The target is an H-NS histone family protein from Spiribacter, possibly a single domain of it.

Target sequence: MDLSNYTIEQLDQIKKDIDKEIVNRKKENAKRAQQELKKVAESYGFNLADLVGGAPVRARKKAAAQFQNPNDASQTWSGRGRKPAWVKAWESAGRSIEDLRIA

Starting binder, a 73-residue minibinder: SEKKKLKGLKKILKKAEKIFDDMEKDLKEEKKKPDVDTEDLEELEEILDEFDNYIDALEDAIEEMEEEIESSS

Predicted complex (target, then binder):
């Protein structure tokens, strides 16, 4: 590709188009990874068809919330799986996650 | 083997958590860009939320399998 034939405005637009395509590919890679993990889990007898394709899980998980962000009450964490960024930030400040426990 | 199934699901959970962490890092990097498209950020956040729900469901299933194995021993 010979870039010397483009104006500065055209080069800037090409850069924006490339960034857009990179984001789109990150989205597709994430969706494909979800589907692959689902297929492998099903081979072990695990079935979460309601989650694949964006279907919402029933609200039974909400009763499992164990921790709450004191700065934003809408942010909760069950204590299982990955730590949210706000929990990691709390620990980085030298504080215990037990201070975040709801009850 | 239910113990083999449980071991396999724990490996899948660990891989899913790594992928989620990588995506969360990518989202933070995209937010720092001056020309970021807000629609793209919203779509990435939606994909992250779906993946989070998948991880939570995996954890629930693993806990259920652990309880079944304990009660049948």
């Amino acid at each position: 590709m010979d870039l010397s034939n483009y104006t500065i405005e055209q080069l800037d637009q090409i850069k924006k188009d490339i960034d857009k395509e990179i984001v789109n590919r990150k989205k597709e890679n994430a969706k494909r990874a979800q589907q692959e993990l689902k297929k492998v889990a099903e081979s072990y007898g695990f079935n979460l068809a309601d989650l694949v394709g964006g279907a919402p899980v029933r609200a039974r998980k909400k009763a499992a919330a164990q921790f709450q962000n004191p700065n934003d009450a809408s942010q909760t964490w069950s204590g299982r799986g990955r730590k949210p960024a706000w929990v990691k930030a709390w620990e980085s400040a030298g504080r215990s996650i037990e201070d975040l426990r709801i009850a | 083997s239910e113990k083999k199934k449980l071991k396999g699901l724990k490996k899948i959970l660990k891989k899913a958590e790594k992928i989620f962490d990588d995506m969360e890092k990518d989202l933070k990097e995209e937010k720092k860009k001056p020309d970021v498209d807000t629609e793209d950020l919203e779509e990435l956040e939606e994909i992250l939320d779906e993946f989070d729900n998948y991880i939570d469901a995996l954890e629930d299933a693993i806990e259920e399998m652990e309880e079944e194995i304990e009660s049948s021993s």

Every structure and binding outcome described here was computed, and nothing was measured in the laboratory.

## Trial 1: E24Q

The E24Q variant, modelled with the target, seemed to bind much like the starting design. That design could not be placed on the target with confidence, so there were no reliable contacts to compare. The new glutamine removed a negative charge from binder helix 1 and only grazed target A85. The starting design remained the baseline.

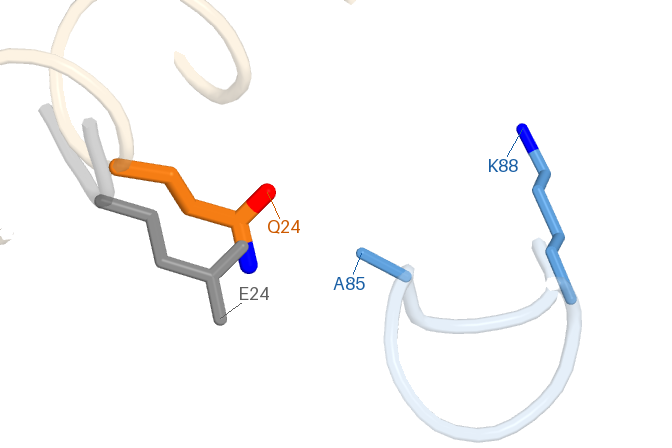
E24Q beside target A85 and K88, with the old side chain in gray, the new one in orange and target residues in blue. These views use one predicted model apiece and draw its polar contacts as dashes; the text follows the consensus of the predictions, so the two can differ.

## Trial 2: M23W, D37N and D60V

Together, M23W, D37N and D60V left the predicted stability of the complex about the same. They put a bulky ring on binder helix 1 and removed acids from the loop and helix 2. The binding arrangement stayed uncertain, so little could be learned about these positions, and none of the mutations was kept.

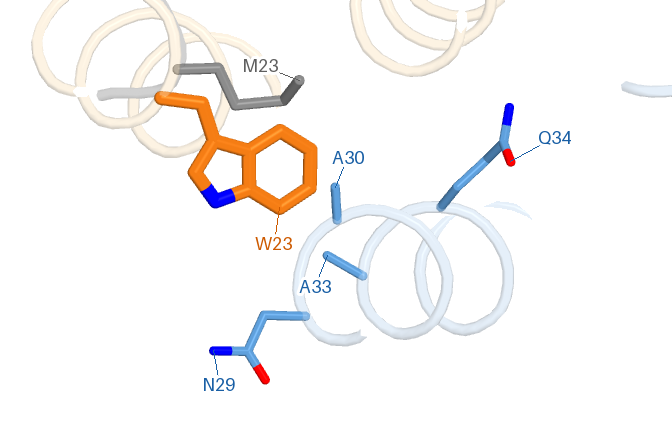
M23W with target N29, A30, A33 and Q34.

## Trial 3: L9F, N53D and D56F

For L9F, N53D and D56F, the computed verdict was neutral. An aromatic ring was added to each binder helix, and an acid effectively moved along helix 2. Such rings can bury considerable surface, but the model still found no convincing placement for the binder. The baseline stood.

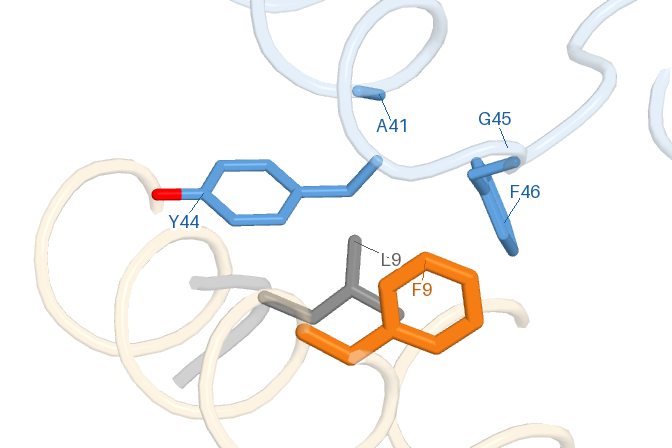
L9F with target A41, Y44, G45 and F46.

## Trial 4: K5R

In the K5R variant, the predicted interaction with the target was essentially unchanged. Near the start of binder helix 1, where the lysine had no dependable contacts, the arginine hydrogen-bonded to the backbone of target Y44 and lay against target F46. Its flat, hydrogen-donating tip suits both roles, but these contacts brought no clear advantage and the mutation was set aside.

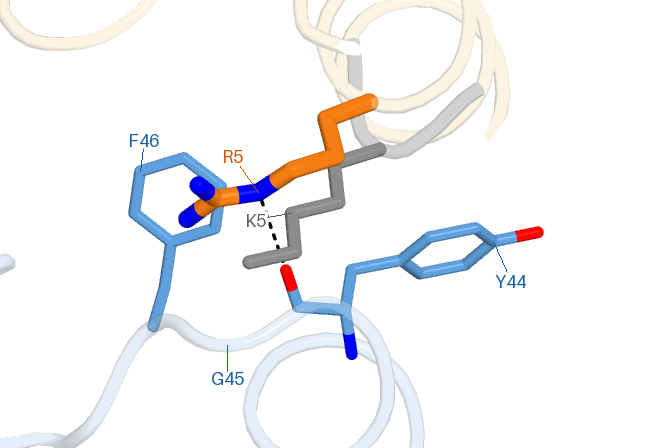
K5R with target Y44, G45 and F46.

## Trial 5: D49N

The bottom line on D49N was improved predicted binding. The binder now settled into a defined position, yet the new asparagine on helix 2 made no lasting contact with the target. Removing a charge from this very acidic helix may have eased repulsion within the binder, though the contacts offered no explanation. D49N became the baseline.

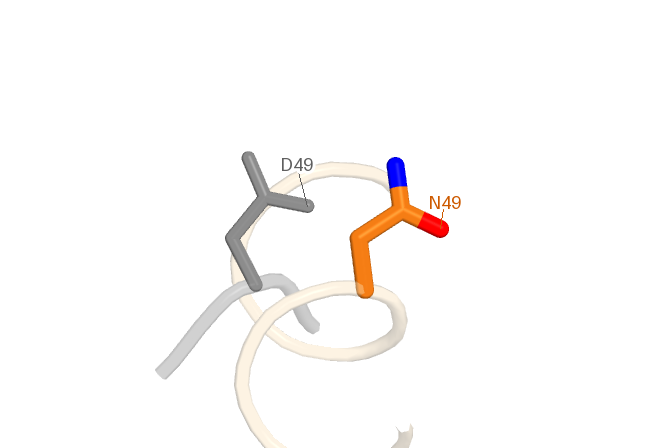
D49N, with no target residue close enough to be drawn.

## Trial 6: D52E

Modelled in the complex, the D52E variant appeared to be a weaker binder. Neither aspartate nor the longer glutamate at this helix 2 position held a target contact. Elsewhere, binder E29 lost its salt bridge to target K26. That loss may have mattered, although its link to so distant a mutation was unclear. The baseline kept D52.

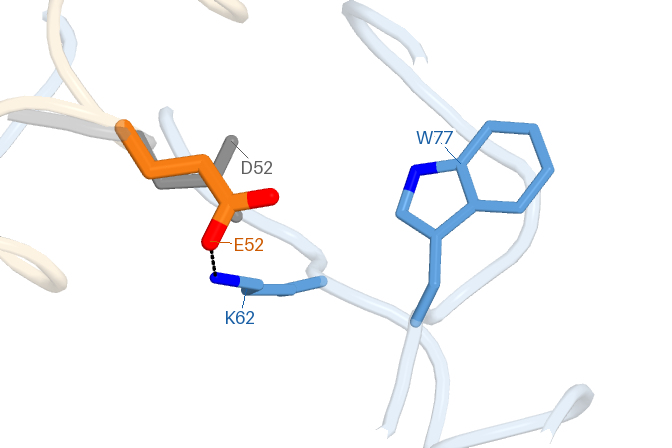
D52E with target K62 and W77, the old binder overlaid on the new pose.

## Trial 7: G8Q and I55M

The pair G8Q and I55M was predicted to destabilize the complex severely. In the baseline, G8 on binder helix 1 had just brushed target Y44, while I55 on helix 2 had no persistent target contact. After the mutations, the binder could no longer be placed reliably.

Glycine has no side chain, so a glutamine might have crowded the target's tyrosine. Alternatively, methionine might have disturbed the binder's own packing. The trial could not separate these possibilities, and both mutations were dropped.

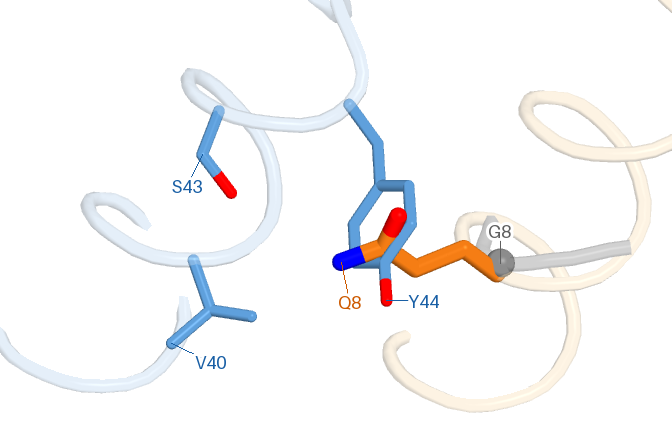
G8Q with target V40, S43 and Y44, the variant overlaid on the earlier design's pose.

## Trial 8: A16M and E30L

With A16M and E30L, both on binder helix 1, the computed verdict was a loss. Methionine rested on target L37 just as alanine had. E30 had lain against target V23 and K26 and formed a salt bridge with K26, whereas leucine kept only a faint touch on V23.

Binder E29 also lost its bridge to target K26, and binder I19 left target A33. A new bridge from binder D26 to target K26 and the loss of a like-charge contact between binder K33 and that lysine apparently did not compensate. Removing an acid that offered both packing and charge pairing was a plausible cause, though A16M may have contributed. Neither was kept.

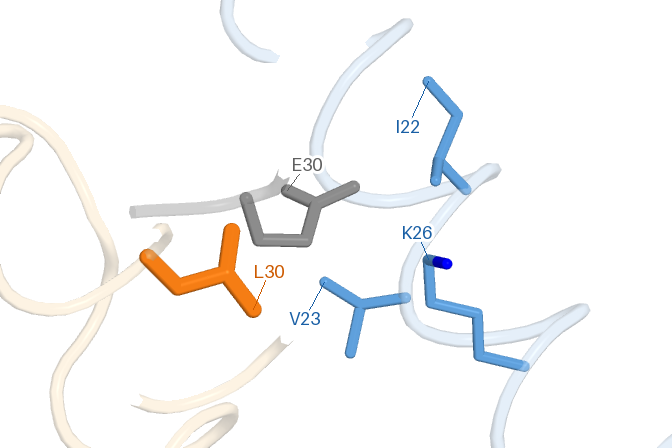
E30L with target I22, V23 and K26.

## Trial 9: K32A

In the K32A variant, the modelled interaction was strengthened. Neither lysine nor alanine held a target contact from this site at the end of binder helix 1, so the effect was presumably indirect. Alanine favors helices, and shedding a positive charge could help near a lysine-rich target. K32A joined D49N in the baseline.

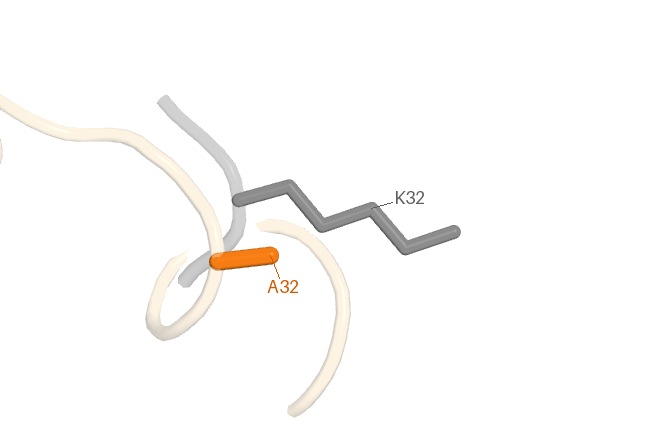
K32A, with no target residue near enough to be shown.

## Trial 10: D37S, L44Y and E59M

Taken together, D37S, L44Y and E59M gave poorer predicted binding. In the binder's loop, serine gave up the salt bridge that D37 had made with target K20. On helix 2, tyrosine extended the packing of L44 from target K27 to K26 as well, and methionine traded a glancing contact with target R82 for packing on target G81.

Binder D26 gained a bridge to target K26, and binder K33 moved clear of that lysine. However, binder I19 came off target L37, and binder D40 stopped packing on target K27. The lost charge pair and packing may have outweighed the additions, but no single mutation could be blamed. The baseline was retained.

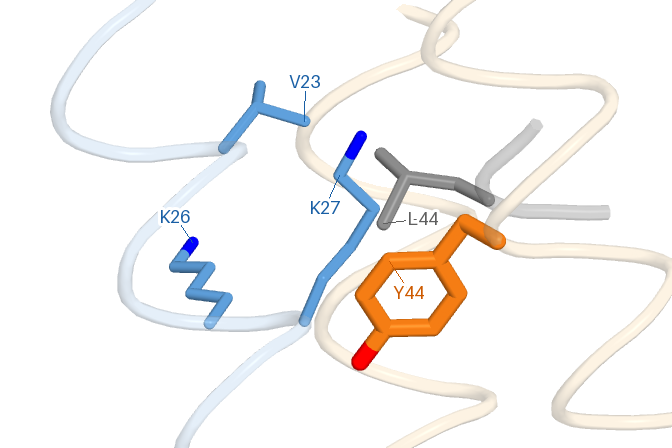
L44Y with target V23, K26 and K27.

## Trial 11: F51Q and D56F

The variant carrying F51Q and D56F, both on binder helix 2, was modelled as a stronger binder. F51 had rested against target Q34 and L37, while the glutamine hydrogen-bonded to Q34. D56 had only skimmed target R82, while the phenylalanine packed against target R60. Each pairing made chemical sense, since amides can exchange hydrogen bonds and an aromatic ring can lie along an arginine.

Other contacts shifted too. Binder Y54 gained a hydrogen bond to target K38, and binder M23 settled on target Q34. Binder K5 moved from target Y44 to F46, and binder L9 lost its packing on target A41 and Y44. Both mutations entered the baseline, with the credit shared.

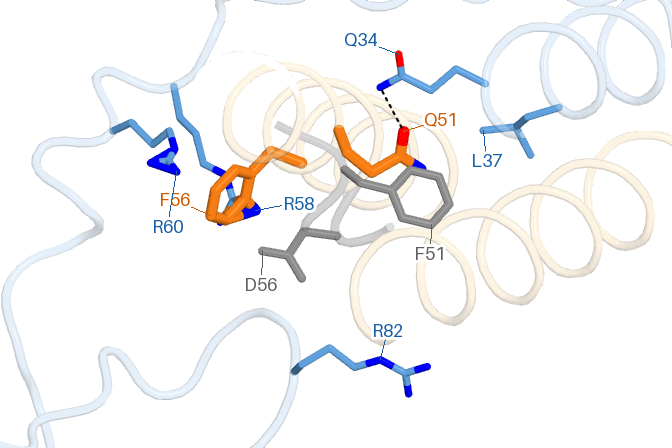
F51Q and D56F with target Q34, L37, R58, R60 and R82.

## Trial 12: L44M

L44M left the computed stability of the complex much as it was. On binder helix 2, leucine had lain against target K26 and K27, and methionine kept only the K27 contact. Either side chain can cover the nonpolar stem of a lysine, which may explain the tolerance. The baseline kept leucine.

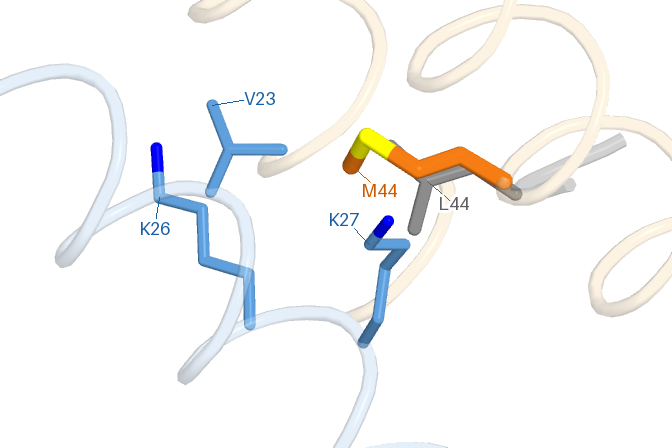
L44M with target V23, K26 and K27.

## Trial 13: K5R, K15L and D52E

For K5R, K15L and D52E combined, the predicted verdict was a gain. On binder helix 1, arginine 5 packed on target F46 as lysine had. Leucine 15 kept the old contact with target V40 and added L37, placing a fully nonpolar side chain on a hydrophobic patch. On helix 2, position 52 still had no stable target contact.

K15L was the likeliest contributor, since K5R alone had been neutral and D52E alone unfavorable. Those trials used earlier baselines, however, so this remained an inference. All three mutations were carried forward.

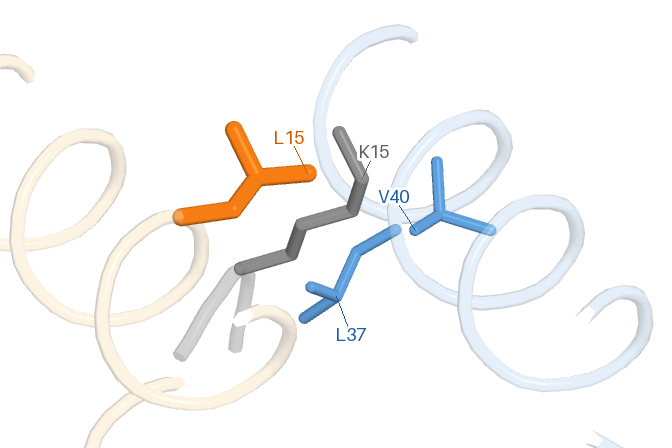
K15L with target L37 and V40.

## Trial 14: K31E

In the K31E variant, the predicted interaction was preserved. This position on binder helix 1 had no sustained target contact with either charge, although binder L44 picked up packing on target K26. Making the binder more negative was evidently not enough in itself, even against a basic surface. The baseline did not change.

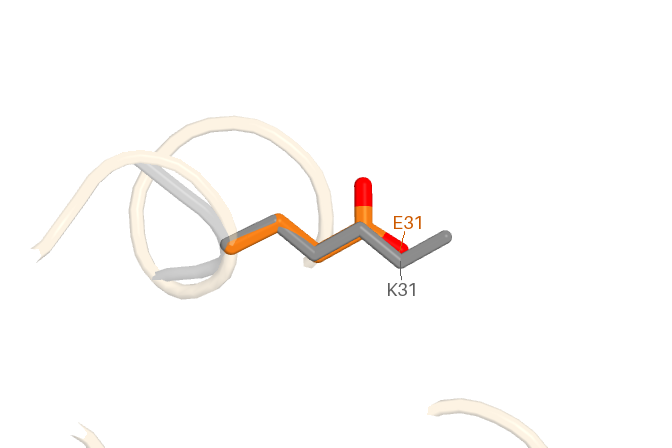
K31E, the old binder overlaid on the new pose, with no target residue close enough to be drawn.

## Trial 15: K31E and L48Y

With K31E and L48Y together, predicted binding was largely unaffected. Binder position 31 again held no target contact. On helix 2, tyrosine just reached target R82, where leucine had no regular partner.

Binder K11 gained packing on target Y44, binder L44 gained packing on target K26, and binder E59 formed a salt bridge with target R80. Meanwhile, binder D60 lost its bridge to target R60. These changes may have balanced out, and neither mutation was adopted.

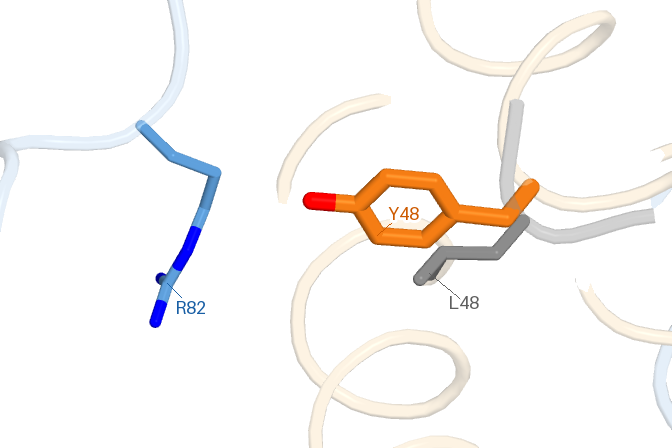
L48Y with target R82.

## Trial 16: K11R

Modelled with the target, the K11R variant seemed no different as a binder. The lysine on binder helix 1 had grazed target Y44, and the longer arginine hydrogen-bonded to it. Binder E17 also packed on target R82, binder D40 packed on target K27, and binder E59 hydrogen-bonded to the backbone of target G81. Exposed hydrogen bonds compete with water, which may be why the additions counted for little. The baseline kept K11.

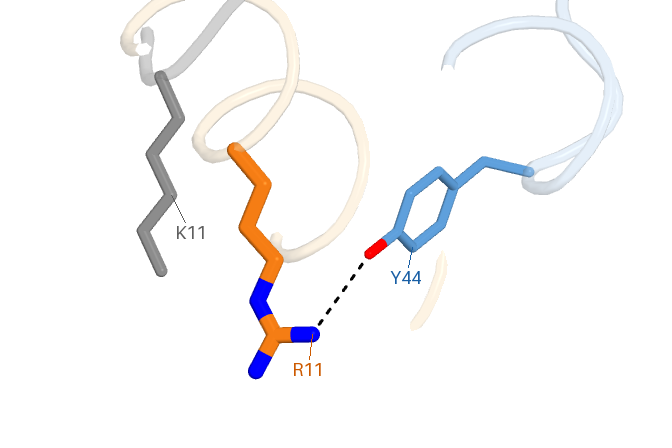
K11R with target Y44.

## Trial 17: K11R and D60N

Combining K11R with D60N left the predicted complex about as stable as the baseline. This time the binder's arginine only brushed target Y44, suggesting that its hydrogen bond was fragile. On helix 2, asparagine lost the salt bridge from binder D60 to target R60. As in trial 15, that bridge appeared dispensable. Neither mutation was kept.

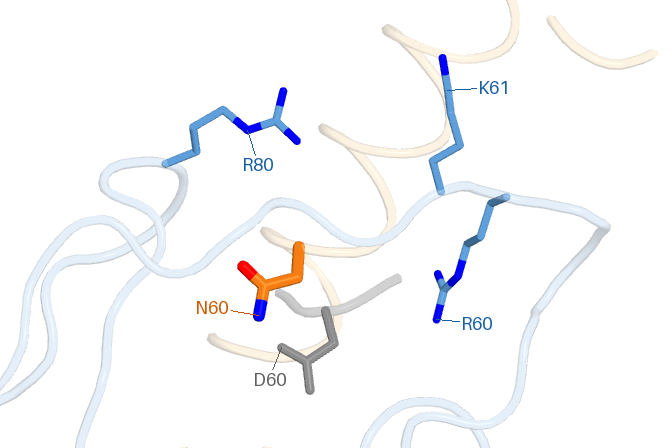
D60N with target R60, K61 and R80.

## Trial 18: D40E and L44S

The bottom line on D40E and L44S, both on binder helix 2, was much poorer predicted binding. D40 had bridged target K20 and K27 while packing on V23. The longer glutamate engaged only K27, through a salt bridge, packing and a backbone hydrogen bond. Serine scarcely reached target K27, which leucine had covered.

Binder E30 also lost both its packing and its salt bridge with target K26. Binder D26 gained a bridge to that lysine and binder K33 moved away from it, apparently without making up the difference. The pair probably unsettled this whole cluster, though their separate effects were unknown. Both were discarded.

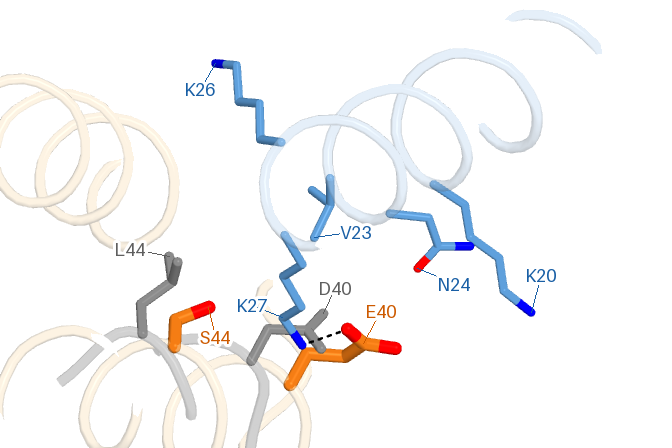
D40E and L44S with target K20, V23, N24, K26 and K27.

## The best design and what the target favors

The best design came from trial 13 and carried K5R, K15L, K32A, D49N, F51Q, D52E and D56F. It had a confidently modelled interface and was predicted to bind far better than the starting design.

Final sequence: SEKKRLKGLKKILKLAEKIFDDMEKDLKEEKAKPDVDTEDLEELEEILNEQENYIFALEDAIEEMEEEIESSS

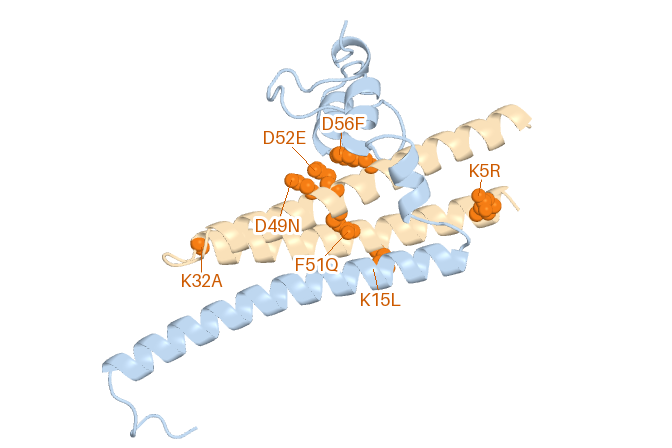
The whole final complex, with the target in pale blue, the binder in pale orange and side chains that differ from the start as orange spheres.

The predictions favored nonpolar cover along the target's long helix and the residues just beyond it. Binder L9, I12, L15, A16, I19 and M23 formed a stripe across target A30, A33, Q34, L37, V40, A41, Y44 and F46, with binder R5 also resting on F46. From helix 2, binder Y54, A57 and L58 covered target L48, L51 and V52. Polar partners suited target Q34 and K38, which hydrogen-bonded to binder Q51 and Y54.

At the target's lysine cluster, the models favored well-placed acids backed by hydrophobic packing. Binder E29 and E30 paired with target K26, binder D40 with target K20 and K27, and binder E43 with target K27, while binder L44 and I47 lay against that last lysine. Farther along, binder F56 packed on target K61 and binder E63 on target R80. Away from direct contact, the uncharged binder residues A32 and N49 were each favored.

The predictions argued against disturbing the acids at binder positions 30, 37 and 40, replacing L44 with a small polar residue, or enlarging G8, although each warning came from a combined trial. Extra contacts at the margins, such as a hydrogen bond from binder position 11, brought no clear predicted benefit.